# Designing a minibinder for the flagellar chaperone FliS

The surface this binder covers on Clostridium FliS, a flagellar secretion chaperone, is mostly helical, with a strip of aromatic and aliphatic side chains bordered by charged ones. The binder has 63 residues and three helices. All structures here, and all verdicts on whether binding rises, falls or holds, are computed rather than measured.

Target sequence: MQNLGGYNAYRNNSVNYASKNQLLLMLVDGAVKFSKLALKGIEEKNVSLAHENLIKTQNIFNELIVTLDVEAGGEWAKNLRSVYGFIVESLVKANLTKSKEEMEKVLSLVIDVRNLWHEAYEKSIKEA

Starting binder: QILSLISINKNPRFLLFFLKRLKKILRKIGENFVKGDEEAQEMVEELIEEVEEMIEEAEEEIQ

This is the structural model for those sequences.
Amino acid sequence: MQNLGGYNAYRNNSVNYASKNQLLLMLVDGAVKFSKLALKGIEEKNVSLAHENLIKTQNIFNELIVTLDVEAGGEWAKNLRSVYGFIVESLVKANLTKSKEEMEKVLSLVIDVRNLWHEAYEKSIKEA
Amino acid sequence: QILSLISINKNPRFLLFFLKRLKKILRKIGENFVKGDEEAQEMVEELIEEVEEMIEEAEEEIQ
Repeated sequence: MQNLGGYNAYRNNSVNYASKNQLLLMLVDGAVKFSKLALKGIEEKNVSLAHENLIKTQNIFNELIVTLDVEAGGEWAKNLRSVYGFIVESLVKANLTKSKEEMEKVLSLVIDVRNLWHEAYEKSIKEA
Repeated sequence: QILSLISINKNPRFLLFFLKRLKKILRKIGENFVKGDEEAQEMVEELIEEVEEMIEEAEEEIQ
């Protein structure tokens, strides 16, 4: 008594939103990677390495801000956008000061955001 | 982005999970990054209160 069409519709919907979730996870993974390289640059007094990777990290969070649909998410999405904005400001400060302490503090936040989305994704596939 | 946000809002248990993590991040910002900045401290406290209200609402929907 199985209908044929349901399997194909399910696959198409999965591809659409899975691609967007995969991009999000790639971005937050990249942010952690670049933040760690920036810290390495600060520790080694390699200004070019620190600067380049801090800019890459800032670009990722600016992209997260631009693509976040606060209308669909409502208040909590606005709060998350504020967190992203604060992280960008903290990355700028870390880049201006080249402070190991400032960089370690913002790295902790970048990791928290990466973990937020990975845990959310893992929960979404278990609940589906 | 859009699809992920919609899924979070449709499941109160998932929303509660997400909000608790968001609140933890906001508390870390308030404790470690905005000391000595009264305006920033007030902004972070307001964001935490908003998230706490959303947590209460989600808990009511589960019960």

At the start, the binder's second helix lies along target Trp76, Val83, Leu109 and Leu116, while its Arg21 and Lys28 form salt bridges with target Glu119 and Asp112. The first and third helices also meet target Trp76. Each mutant is made from, and compared with, the best design so far, called the incumbent.

Mutant 1. Is it correct to say that I2P+F33L outperforms the starting design? Result: Correct; it is predicted to bind better and becomes the incumbent. At the end of the binder's second helix, Leu33 keeps phenylalanine's contacts with target Lys105, Val106 and Leu109 and adds Phe86 and Ser90. Binder Pro2 only grazes target Asn21. Leucine may fit this patch better than a flat ring, but neither substitution is tested alone.

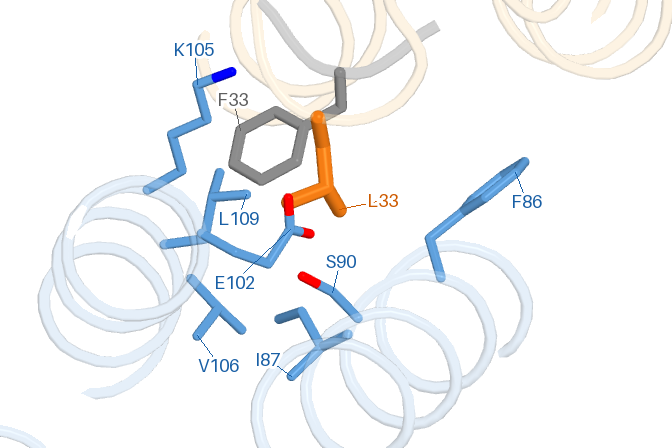
F33L near target Phe86, Ser90 and Leu109, with the old side chain gray, the new one orange and target residues blue. Throughout, dashed lines are the polar contacts of just the one model drawn; the text goes by what most predictions agree on, which may be fewer bonds.

Mutant 2. How would you characterise the effect of M54L? Result: Unfavourable; predicted binding suffers, and the incumbent stays. In the binder's third helix, leucine rests against target Glu75 and Trp76 just as methionine does, so local contacts do not explain the drop. Farther away, binder Leu33 loses target Ser90 and Lys105.

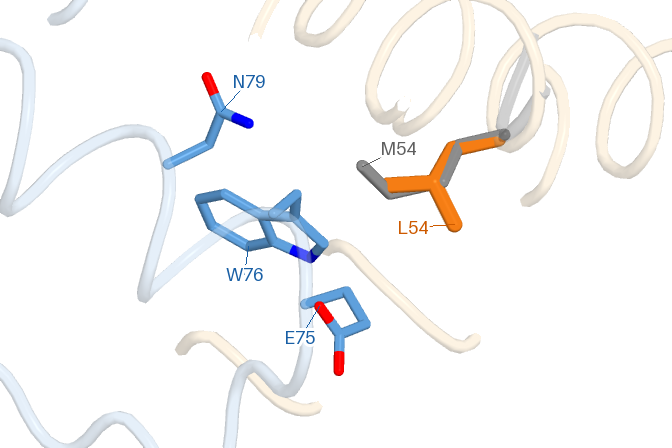
M54L beside target Glu75, Trp76 and Asn79.

Mutant 3. Is L5I+I25R positive, negative or null for affinity? Result: Negative, most likely, with a large predicted loss. In the incumbent, binder Leu5 sits among target Leu68, Ala72 and Trp76, and binder Ile25 meets target Val83, Asp112 and Leu116. The mutant cannot be placed reliably, so its contacts are unknown. A long, charged arginine may suit that partly hydrophobic site poorly, though either substitution could be responsible.

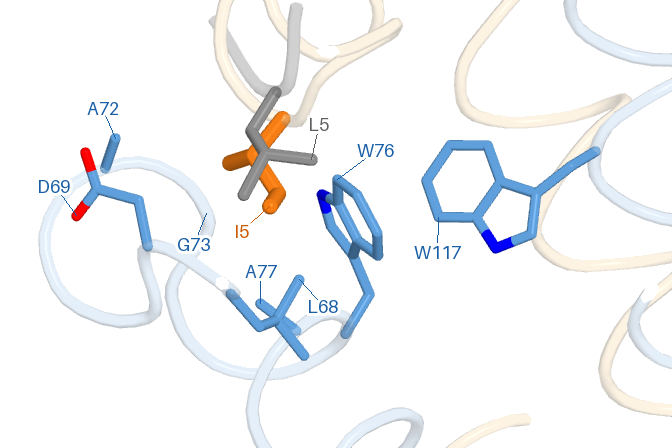
L5I with target Leu68, Asp69, Ala72 and Trp76.

Mutant 4. True or false: Q1R binds less tightly than the incumbent? Result: False; predicted binding is roughly equal, and the substitution is not kept. Neither glutamine nor arginine at the binder's N-terminus makes lasting contact with the target, which probably explains the indifference.

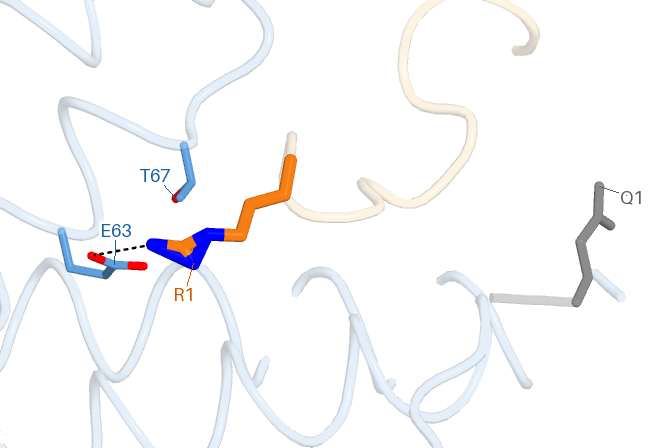
Q1R near target Glu63 and Thr67, with the old binder overlaid on the new pose.

Mutant 5. Is it correct that L5E outperforms the incumbent? Result: Correct; modelled binding improves, and this becomes the new incumbent. In the binder's first helix, Glu5 retains leucine's packing against target Leu68, Asp69, Ala72, Gly73 and Trp76. It adds a salt bridge to target Lys20 and a hydrogen bond to the backbone of target Asp69. These polar gains plausibly outweigh the repulsion from that aspartate's nearby negative charge.

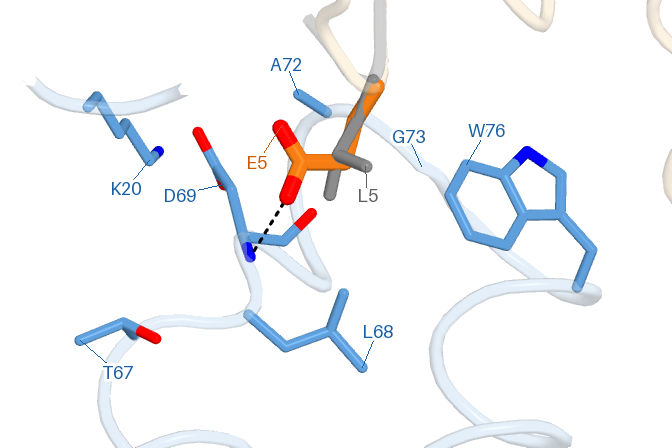
L5E among target Lys20, Leu68, Asp69 and Trp76.

Mutant 6. What effect does I8V+F14G+N32A+E50Q have on binding? Result: Unfavourable; predicted binding suffers greatly. Binder Val8 loses isoleucine's contact with target Trp76, and binder Ala32 lets go of target Lys105. Where binder Phe14 covers target Ala120, Lys123 and Ser124, glycine only brushes Lys123. Binder position 50 stays peripheral. Shrinking three side chains at once probably removes too much packing, and glycine may also loosen the second helix.

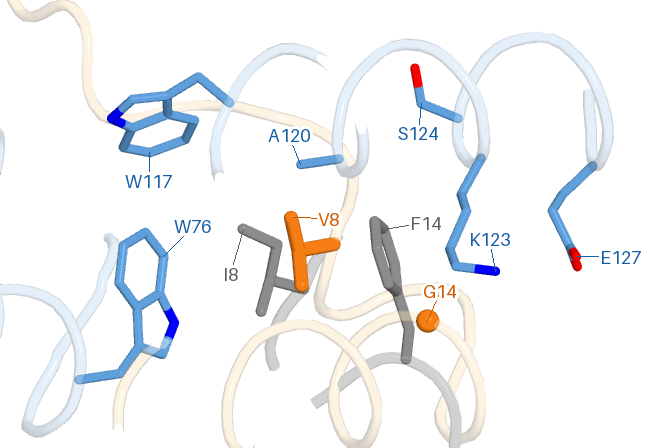
F14G and I8V with target Trp76, Ala120, Lys123 and Ser124.

Mutant 7. Would you rate L3F+L15D+I29V+L47F as positive, negative or null? Result: Negative, most likely; computed affinity falls sharply. Leu3, in the binder's opening loop, nestles against target Trp117, Ala120, Tyr121 and Ser124, with a backbone hydrogen bond to target Asn21. Phenylalanine trades all of this for target Leu24. Binder Asp15 loses leucine's contact with target Trp76, while binder Val29 and Phe47 keep their packing partners. The losses at positions 3 and 15 are plausible causes, though neither is isolated.

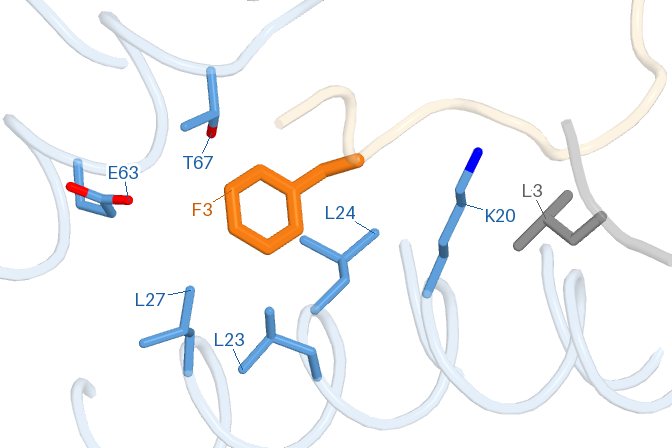
L3F near target Lys20, Leu23 and Leu24, with the old binder overlaid on the new pose.

Mutant 8. True or false: E5Y+L22F+N32D+M54N binds less tightly than the incumbent? Result: True, it is predicted to bind far less tightly. Binder Tyr5 still packs against the target but lacks glutamate's bonds to target Lys20 and Asp69. Binder Asp32 leaves target Lys105, and the short, polar Asn54 hardly reaches target Glu75 and Trp76. Binder Phe22 adds target Val83, apparently too little to compensate.

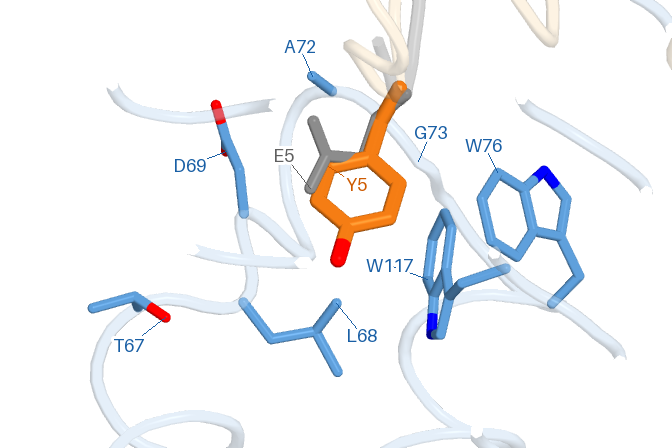
E5Y among target Leu68, Asp69, Trp76 and Trp117.

Mutant 9. Is it correct to say that N11H+I25V+N32Y+V51Y outperforms the incumbent? Result: Incorrect; it is predicted to underperform by a wide margin. Binder His11 loses asparagine's hydrogen bond to target Glu127. Binder Ile25 presses on target Asp112 and Val113, whereas the shorter valine only skims the surface. The binder's new tyrosines at 32 and 51 add target Leu109 and Trp76 respectively, but this extra bulk does not seem to replace what is lost.

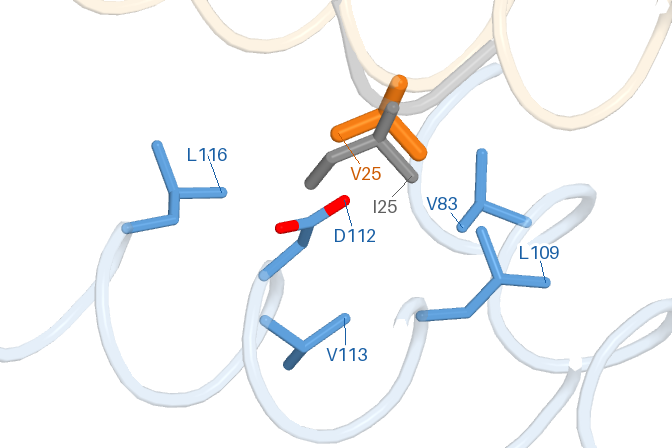
I25V facing target Val83, Leu109, Asp112 and Val113.

Mutant 10. How does L3P+E5I+N32Q+M54L affect binding? Result: Unfavourably; modelled binding suffers. Of leucine's partners, binder Pro3 keeps only target Ser124, and binder Ile5 holds none of glutamate's. Binder Gln32 just brushes target Lys105, while Leu54 keeps methionine's contacts. A loosened N-terminal segment is a reasonable explanation, although M54L alone is also unfavourable in mutant 2.

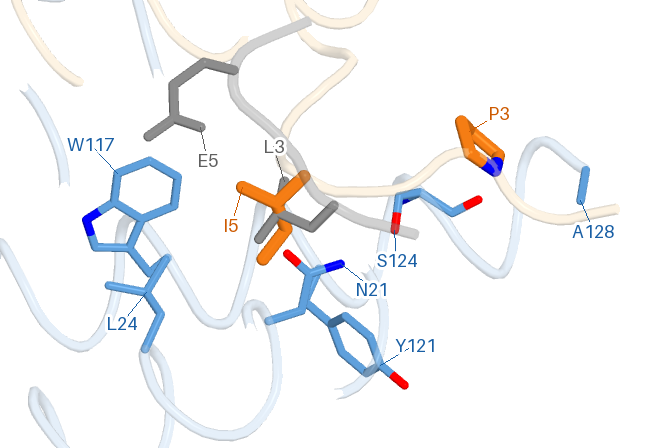
E5I and L3P with target Asn21, Trp117 and Ser124, the old binder overlaid on the new pose.

Mutant 11. Is I8Y+F14D positive, negative or null for affinity? Result: Negative, most likely, as predicted binding weakens. Binder Tyr8 loses the contact with target Trp76. Binder Asp14 keeps target Lys123 but gives up Ala120 and Ser124, and brings a negative charge close to target Glu127. The binder also shifts on the target, perhaps through a mix of repulsion and lost packing.

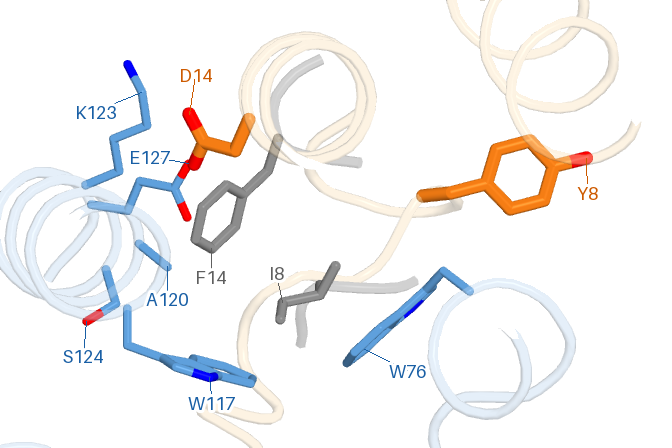
F14D and I8Y with target Trp76, Lys123 and Glu127.

Mutant 12. True or false: F14V binds less tightly than the incumbent? Result: False; computed binding is roughly equal, and the incumbent stays. Binder Val14 keeps target Lys123 and Ser124 and exchanges Ala120 for Glu127. This suggests that the start of the second helix needs no aromatic ring here, and that a smaller hydrophobic side chain can serve.

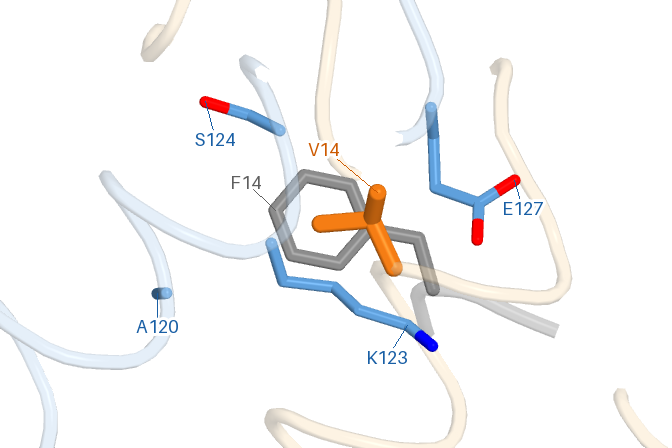
F14V beside target Ala120, Lys123, Ser124 and Glu127.

Mutant 13. Is it correct that N32Q outperforms the incumbent? Result: Incorrect; predicted performance is on par, so the binder keeps Asn32. The longer glutamine preserves the packing on target Lys105, hydrogen-bonds to its backbone and reaches target Leu109. The added contacts bring no evident benefit, possibly because a hydrogen bond at the rim merely replaces one with water.

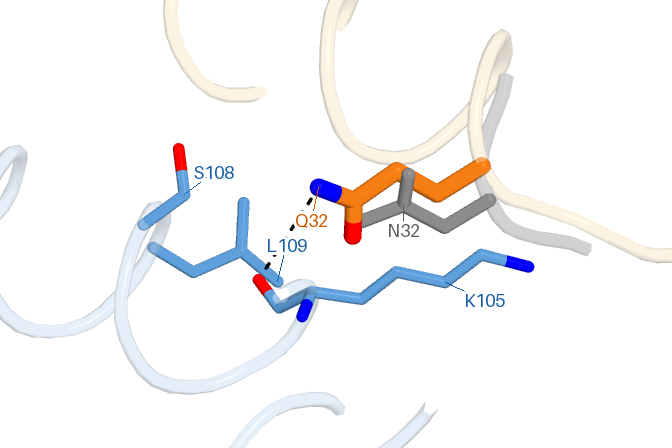
N32Q beside target Lys105, Ser108 and Leu109.

Mutant 14. How would you characterise the effect of I6A+F14L+I29V+M54L? Result: Favourable; predicted binding improves, and all four substitutions enter the incumbent. Binder Ala6 eases away from target Ala72, binder Leu14 drops target Ser124, and binder Val29 drops target Val83. Binder Leu54, unfavourable alone in an earlier background, keeps the same partners. Elsewhere, binder Leu19 and Leu22 gain target Trp76 and binder Ile25 gains target Val83, while some other contacts lapse. Modest trimming may let the second helix settle differently, but the contacts single out no cause.

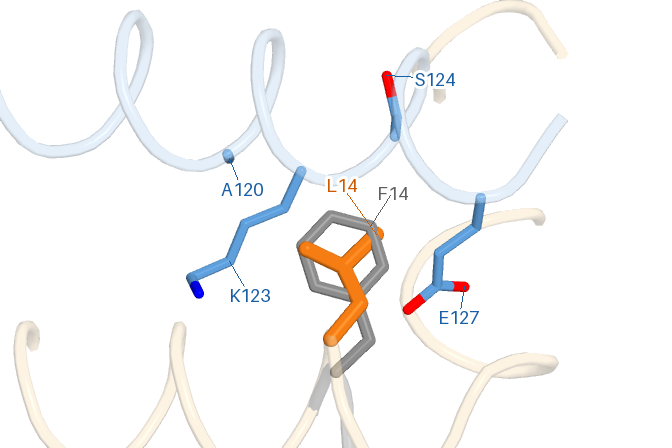
F14L beside target Ala120, Lys123, Ser124 and Glu127.

Mutant 15. Would you rate E50T as positive, negative or null? Result: Null, most likely, for predicted affinity, and it is not kept. Glu50, in the binder's third helix, sits near the like charge of target Glu75. Threonine removes that pairing and only grazes target Glu75 and Asn79, which suggests the repulsion costs little.

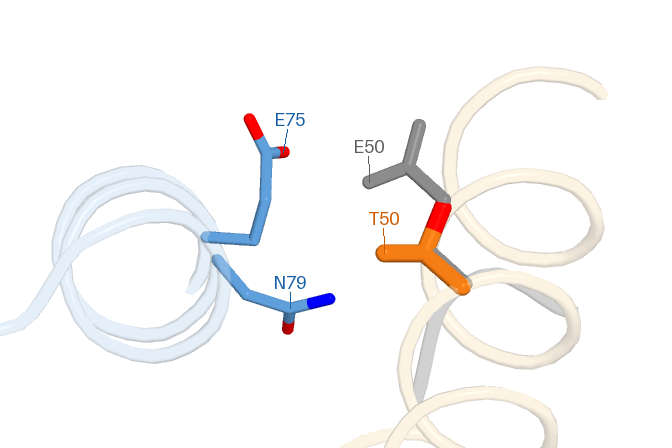
E50T near target Glu75 and Asn79.

Mutant 16. True or false: L3I+I8P+K28R+L47P binds less tightly than the incumbent? Result: True, it is expected to bind far less tightly. Binder Ile3 keeps none of leucine's contacts, and binder Pro47 loses the backbone hydrogen bond to target Asn79. Binder Pro8 still meets target Trp76, and binder Arg28 preserves the salt bridge to target Asp112. Both new prolines fall within helices, so backbone strain may compound the loss at position 3.

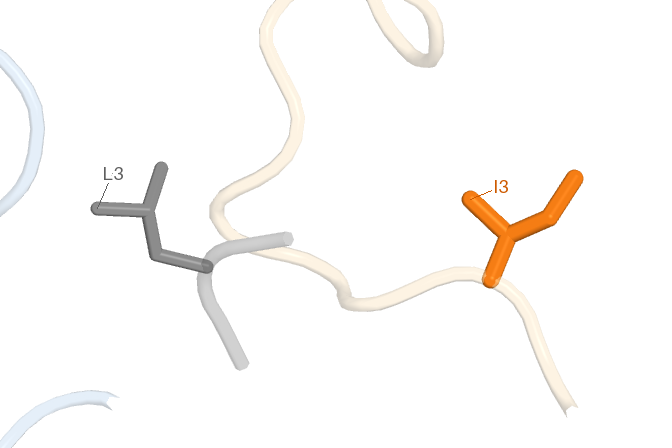
L3I with the old binder overlaid on the new pose and no target residue close enough to draw.

Mutant 17. Is it correct to say that A6P+L47M outperforms the incumbent? Result: Incorrect; modelled performance is on par, and the incumbent stays. Binder Pro6 rests on target Ala72, which alanine only grazes. Binder Met47 loses the hydrogen bond to target Asn79 but packs against it and Ser82. Proline is probably tolerated here because it lies in a helix's first turn.

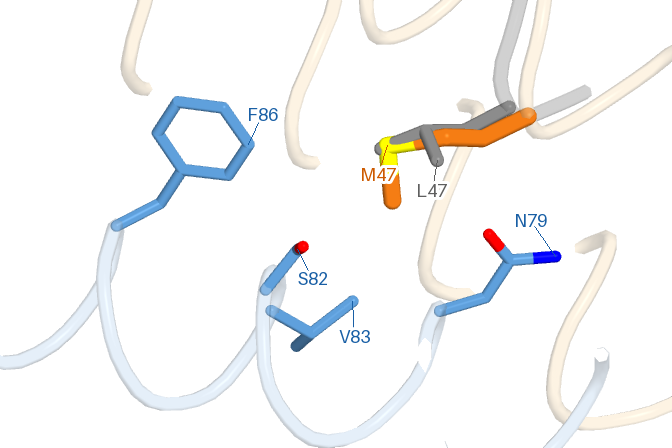
L47M near target Asn79, Ser82, Val83 and Phe86.

The best design overall is mutant 14, which carries I2P+L5E+I6A+F14L+I29V+F33L+M54L. It is predicted to bind far better than the starting design, with a confidently modelled interface.

Final binder: QPLSEASINKNPRLLLFFLKRLKKILRKVGENLVKGDEEAQEMVEELIEEVEELIEEAEEEIQ

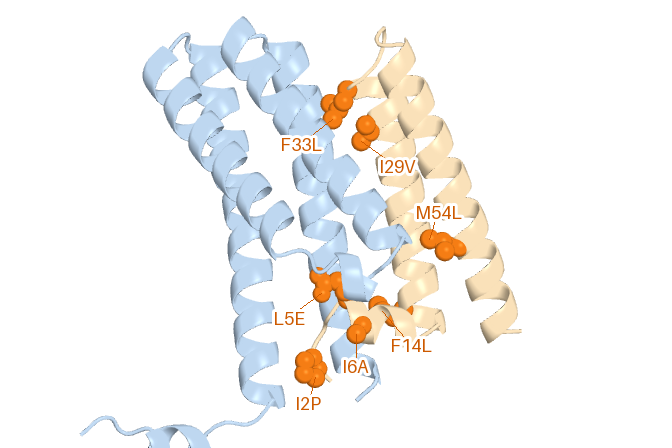
The final complex, with the target pale blue, the binder pale orange and side chains that differ from the start as orange spheres.

The predictions favour a binder with a hydrophobic face on its second helix. Binder Phe18, Leu19 and Leu22 gather around target Trp76, helped by binder Ile8 and Leu54. Binder Ile25, Leu26, Val29 and Leu33 cover the patch around target Val83, Phe86 and Leu109. At binder position 14, phenylalanine, valine and leucine all appear workable. Near the N-terminus, the favoured arrangement has binder Leu3 against target Trp117 and Tyr121, and binder Glu5 paired with target Lys20; L5E is the only substitution that improves predicted binding by itself. Hydrogen bonds from binder Asn9 and Asn11, and salt bridges from binder Arg21 and Lys28, complete the interface.

The single substitutions tried at binder positions 1, 32 and 50 make little predicted difference. The predictions argue against replacing binder Leu3, Ile8 or Ile25, putting isoleucine or tyrosine at 5, using glycine or aspartate at 14, or placing proline deep in a helix, although each of these warnings comes from mutants with several substitutions.